Substitutions in a nanobody against a heme-transporting ATPase

The target was a heme-transporting ATPase from an unclassified Paraburkholderia.

Target sequence: MLRFENLCKRYDERVIFQGLHYSTGAGCVALIDENGSGRSTLLGILAGTIGADEGEVWLGGHSLRTAPLEAKSVLAYVPDDCMTYPLQTGREFLERVASSRNTALDTRTLDFAHRFGLEPHLEKRFEQMSLGTRKKIFLTAAALGETAVVIADEPGGGLDAAARAILIELFRTLAGDRTVFFASHDMALTRGCDAKTLSFADLGMSA

Starting nanobody, numbered sequentially along the chain: DVQLQASGGGSVQAGGSLRLSCVASQNPTSTDDFGWYRQVPGSQRERVALIVNYVLFLAGSVEGRFTISRDNAKNSIYLQMNNLKPEDSAVYYCRAFPFPFYWGQGTQVTVSS

Predicted starting complex, target first:
């Protein structure tokens, strides 16, 4: 379950967006607006990495404002650049995410890691990885544990066609019981995930 | 109660390096959300480097020069500061989220030209 109400954001005098509303349950939703439209800002607000100037966000029924720890506990976030502690290895990252979600690297997650071809990269530090490798690791981590919401910013960016097919399968699998909300221009990804498509106009019509 | 103490500041010449440490009194393993901030007297605190939802955010002024890391065994986070500039002179603070805001004394970094 993902819900947000009256989201407003500005940087200095420049309004990024105003009065955004949306609510959805399990399934894939794709925000298809162009780069520079405020997509990454919205996704960062929904993931709790950027503060909104007004409004509220609920992740799995938990408000980011009043119950931030509970809200973040049900979130998987895949940002555009997929960087974390630069000296952390891919294996250490996956194990840390699993630990924080009170789970272990399970068969499903290890299967996605295998299909993404991650075995030779797990002992590399994030600073030694390509964007594509970092993204596959973050996507694999999204399969861990009992989350309610997956937020992803250009999740297909840096992936070849074979990896994009695996991403589609991952998102369809997760969307069976949780919200997968992502921003992408890739219509093959959007169609493959059977995603409901949205624009900022769809989110701000209530004003 | 989680208490955070920043240390490792000092004086260096421009182009030098320092490594700051932040030690927690307890392991906040229920969250990995941490940040380094800095403040020049008379100014508001500014964000320097954050890890939120496992994602690294760096202020543009420190990109390519500062690196954040964590040692879970020691309940410590570090800020490696390379190629320091006089503009980096400030008191540096660390914080864990979403714990109550409590800044402590911080650690002074002074960079001379």

All structures and binding outcomes here were computed, and none was measured.

The first mutant changed the binder's T to W at position 29, S to Y at 30 and I to F at 51. In CDR1, T29 had no steady contact and S30 grazed target L69, while I51 in CDR2 rested against target T84 and Y85. This variant was predicted to bind worse than the starting design. The new side chains kept the same partners, and binder Q44 gained a hydrogen bond to the backbone of target D12. But framework residues T67, I68 and R70 lost their hold on target Y85 and P86, perhaps displaced by the added bulk.

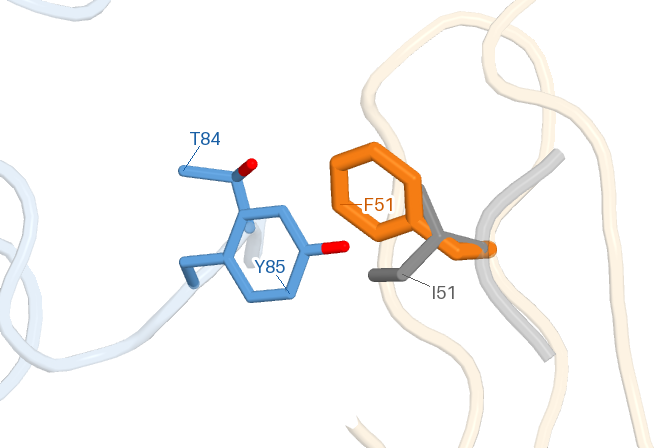
I to F at position 51 beside target T84 and Y85, with the old side chain gray, the new one orange and the target blue. Here and below, any dashes link polar atoms that lie close in one sampled model; the discussion ignores those that don't recur across predictions.

The next mutant, also made from the starting design, had F to I at position 34 and P to L at 98. F34 brushed target Y85, and P98 in CDR3 lay against target P68 and L69. Predicted binding went up, making this the best design so far. I34 still only brushed Y85, and L98 leaned on L69. Leucine may suit that nonpolar patch, but the contacts did not explain the gain or show which substitution supplied it.

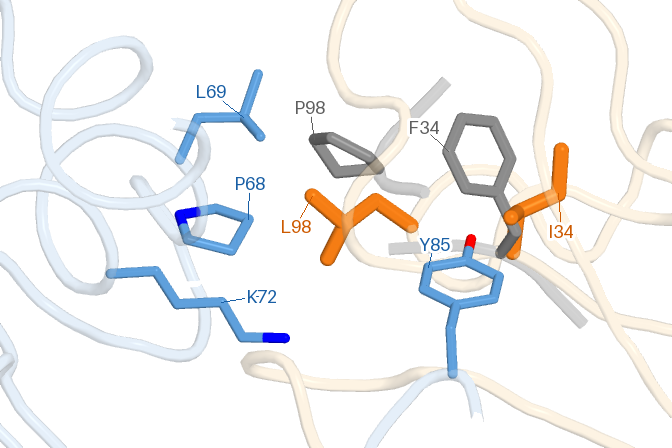
P to L at 98 and F to I at 34, with target P68, L69, K72 and Y85.

Then came N to R at position 53, Y to R at 54 and P to D at 100. N53 hydrogen-bonded to the backbone of target A47 and touched T49 and Y77. Y54 sat against target F93, R96 and V97, with hydrogen bonds to T84 and S100. Binder P100 had no stable partner. The mutant showed a large loss in computed affinity relative to the best design so far. It could not be placed reliably on the target, possibly because the arginines brought positive charge near target K72 and R96.

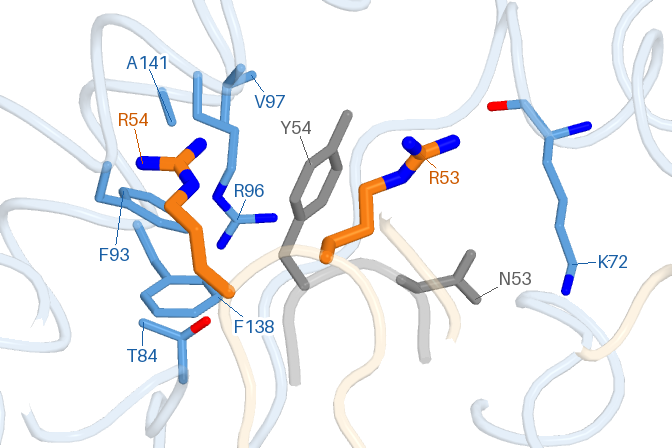
N to R at 53 and Y to R at 54, overlaid on the earlier pose near target K72, F93, R96 and V97.

Another mutant paired I to H at position 34 with I to L at 51, replacing residues that both bordered target Y85. These substitutions were expected to make binding much weaker. H34 gained a hydrogen bond to Y85 and L51 kept the old contacts, while binder F57 came away from target T49. The new bond may not have repaid the cost of burying a polar group, or leucine's shape may have fitted less well.

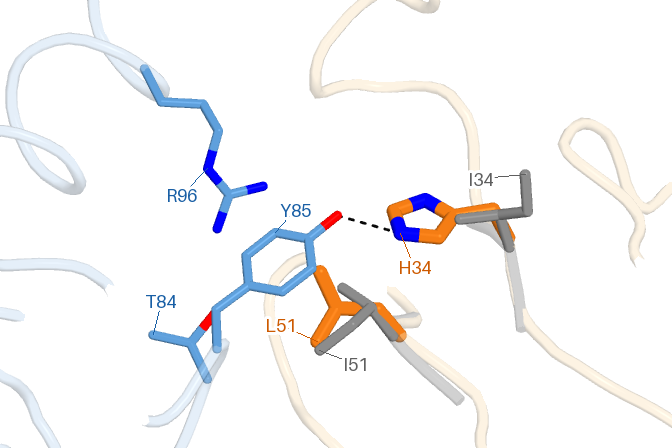
I to L at 51 and I to H at 34, with target T84, Y85 and R96.

Next were D to N at position 32, V to T at 55 and F to W at 97. D32 formed a salt bridge with target R96, V55 nestled against target Y77, P79 and F138, and F97 skimmed target G48 and K72. In the prediction, this looked like a far worse binder than the best design so far. No dependable pose emerged. Losing the salt bridge or putting a hydroxyl into a nonpolar site could each have contributed.

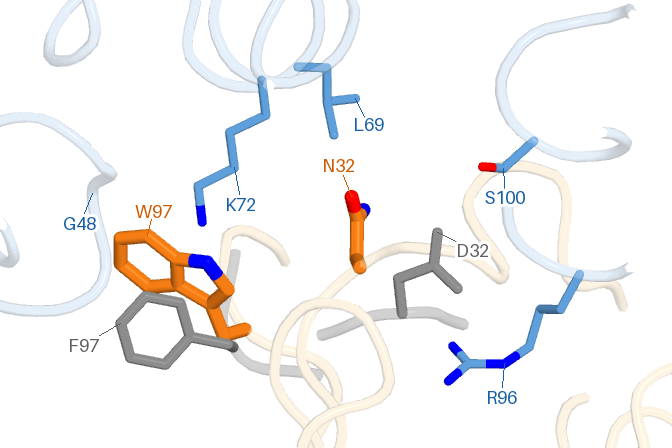
F to W at 97 and D to N at 32, overlaid on the earlier pose near target G48, K72 and R96.

The following mutant combined Y to D at position 54, F to W at 57 and F to G at 97. Y54 lay on target F93, R96 and V97, F57 touched target T49, and F97 had only glancing contacts. The variant was modelled as binding far worse, and its placement was uncertain. Aspartate probably could not replace a ring on that largely hydrophobic surface, though the other substitutions may have mattered too.

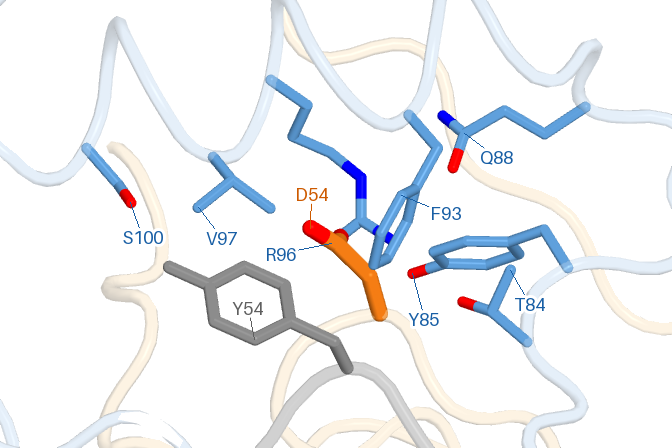
Y to D at 54, overlaid on the earlier pose among target T84, F93, R96, V97 and S100.

Three CDR2 neighbors then changed together: Y to M at position 54, V to K at 55 and L to Y at 56. Alongside the nonpolar contacts of Y54 and V55, L56 pressed on target M83, T84 and P86 and made a backbone-to-backbone hydrogen bond with M83. Predicted binding went down sharply, leaving no trustworthy pose. This stretch seemed to need a close fit, but no single substitution could be blamed from this mutant.

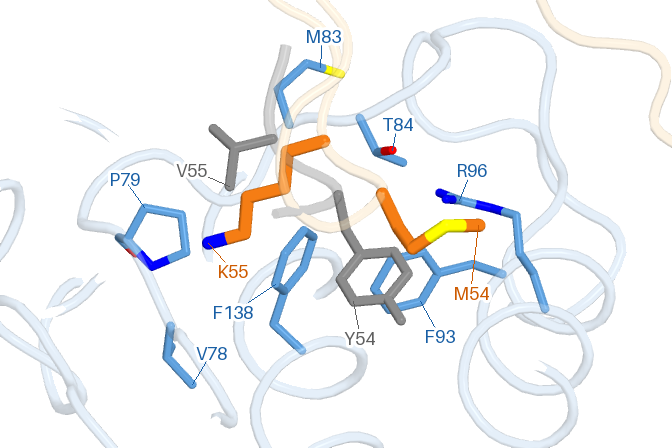
Y to M at 54 and V to K at 55, overlaid on the earlier pose near target P79, M83, F93 and F138.

Another mutant had Y to W at position 54 and L to G at 56, the residues hydrogen-bonded to target T84 and M83. Computed affinity fell far below that of the best design so far, and the complex was poorly defined. Tryptophan lacks tyrosine's hydroxyl, while glycine would give up leucine's packing and might loosen the loop.

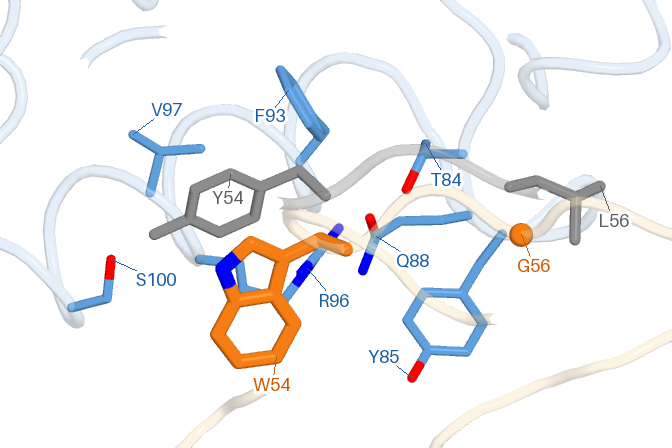
Y to W at 54 and L to G at 56, overlaid on the earlier pose near target T84, Y85, F93 and S100.

V to K at position 55 was then tried alone, replacing the side chain tucked against target Y77, P79 and F138. This was expected to make binding much weaker. One substitution was enough to leave the pose unresolved, most likely because a long, charged lysine suits a small hydrophobic site badly.

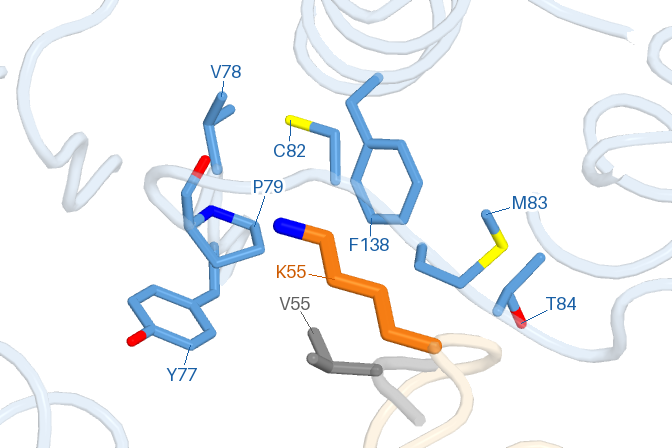
V to K at 55, overlaid on the earlier pose near target Y77, P79 and F138.

The next pair was I to D at position 51 and L to I at 98. I51 contacted target T84 and Y85, and L98 contacted target L69. The modelled variant looked like a far worse binder than the best design so far, with no convincing pose. A charge in place of nonpolar packing was a plausible cause, although the two substitutions were not separated.

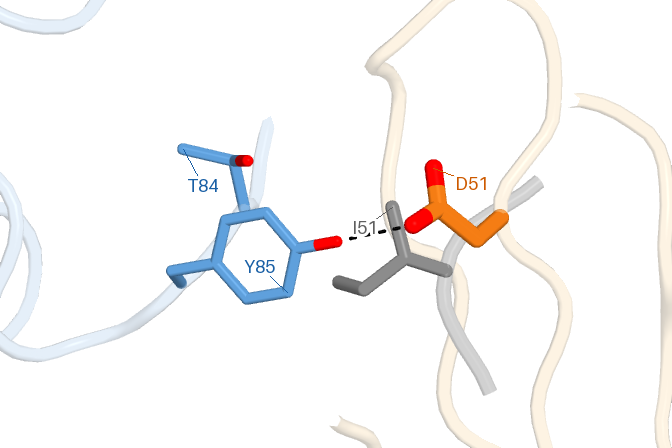
I to D at 51 beside target T84 and Y85.

I to M at position 51 changed only that same residue against target T84 and Y85. The variant was predicted to bind far worse. Methionine reached both partners, but the binder shifted on the target. Hydrophobicity alone was apparently not enough, and isoleucine's compact, beta-branched shape may have helped seat the loop.

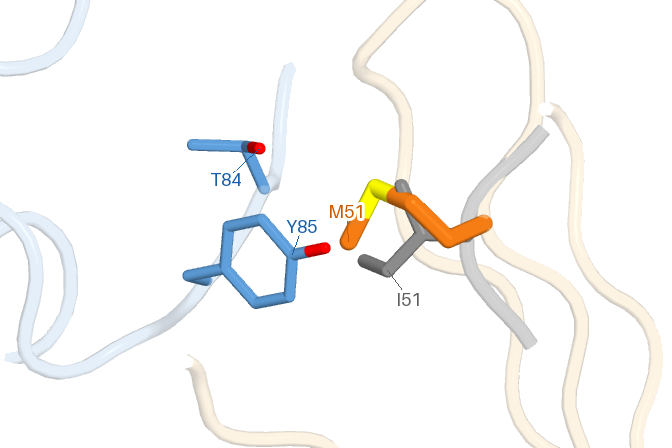
I to M at 51 beside target T84 and Y85.

Then came T to M at position 29, D to E at 32 and N to H at 53. T29 had no steady partner, D32 paired with target R96, and N53 contacted target A47, T49 and Y77. Predicted binding rose, and this became the best design so far. M29 stayed clear of the target, while E32 kept the salt bridge and also packed against R96. H53 moved to target K72 and L75, hydrogen-bonding to the L75 backbone, and binder F57 left T49. Glutamate's reach and histidine's polar ring may both have helped, but neither was tested alone.

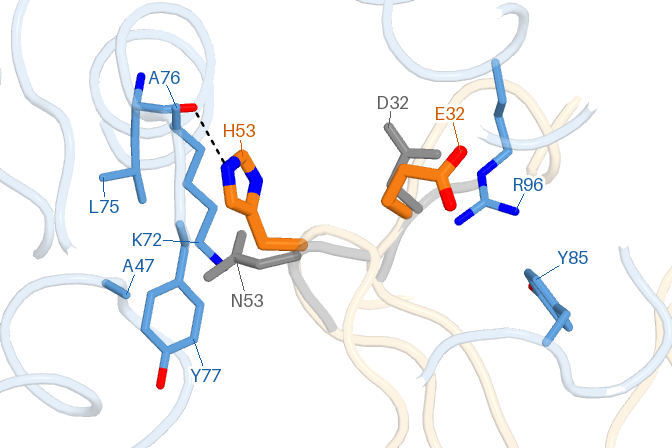
N to H at 53 and D to E at 32, with target A47, K72, L75, Y77 and R96.

On that new background came F to V at position 97, where the CDR3 phenylalanine now rested on target P68. The mutant showed a gain in computed affinity and took over as the best design so far. V97 made no steady contact with the target, so the contacts did not explain the improvement. The smaller side chain may have let CDR3 settle more comfortably.

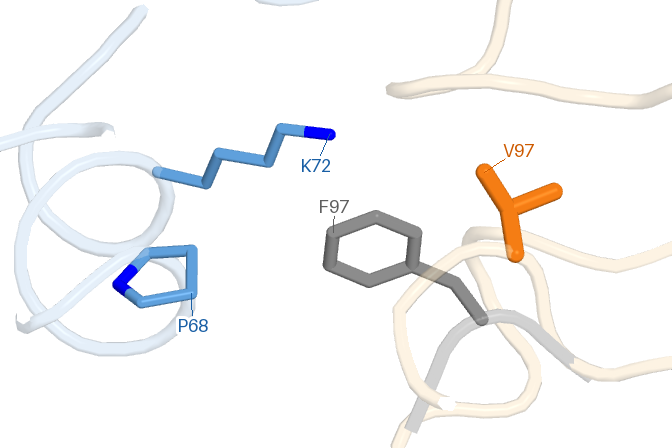
F to V at 97 near target P68 and K72.

The next mutant carried I to Y at position 51, H to F at 53 and L to E at 98. I51 touched target T84 and Y85, H53 touched target K72 and L75, and L98 now touched target P68 as well as L69. The substitutions were expected to make binding much weaker, and no reliable pose was found. Crowding at 51, loss of histidine's hydrogen bond and a charge on the nonpolar patch were all possible causes.

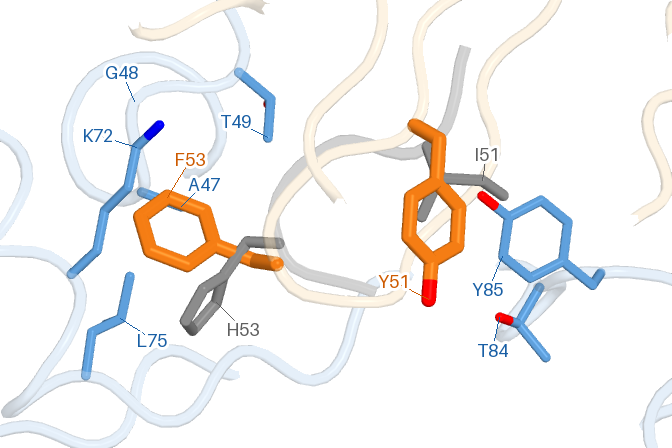
H to F at 53 and I to Y at 51, with target K72, L75, T84 and Y85.

V to S at position 55 was paired with L to M at 56. V55 lay against target Y77 and P79, and L56 against target M83, T84 and P86. By prediction, this looked like a far worse binder than the best design so far, and its position was uncertain. Serine offers little nonpolar surface, and methionine may have matched the site less closely than leucine.

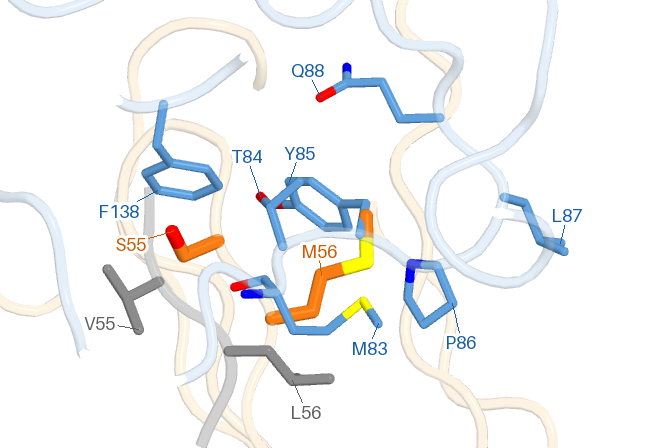
L to M at 56 and V to S at 55, overlaid on the earlier pose near target M83, T84, P86 and F138.

The best design overall carried T to M at position 29, D to E at 32, F to I at 34, N to H at 53, F to V at 97 and P to L at 98. It was predicted to bind far better than the starting design, with a confidently modelled interface.

Final sequence: DVQLQASGGGSVQAGGSLRLSCVASQNPMSTEDIGWYRQVPGSQRERVALIVHYVLFLAGSVEGRFTISRDNAKNSIYLQMNNLKPEDSAVYYCRAVLFPFYWGQGTQVTVSS

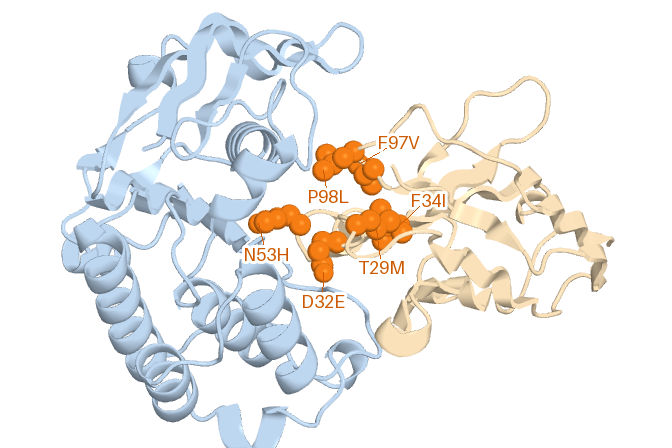
The final complex, with the target pale blue, the binder pale orange and side chains that differ from the start as orange spheres.

The predictions favored a closely fitted CDR2 at the heart of the interface. That meant isoleucine at binder position 51 against target T84 and Y85, tyrosine at 54 against F93, V97 and S100, valine at 55 against Y77 and P79, and leucine at 56 along M83, T84 and P86. Around this core, the best design had acidic residues at 32 and 33 for target R96 and K72, histidine at 53 for the target L75 backbone, and leucine at 98 for target P68 and L69. Binder T67, I68 and R70 covered target Y85 through L87, and valine was preferred to phenylalanine at binder position 97.

The predictions argued against lysine at binder position 55 and even the hydrophobic methionine at 51. Every other mutant that altered 51, 54, 55 or 56 also fared worse, though those carried several substitutions at once. The favored course was to keep that core intact, keep charge off its nonpolar contacts and make changes around its edges.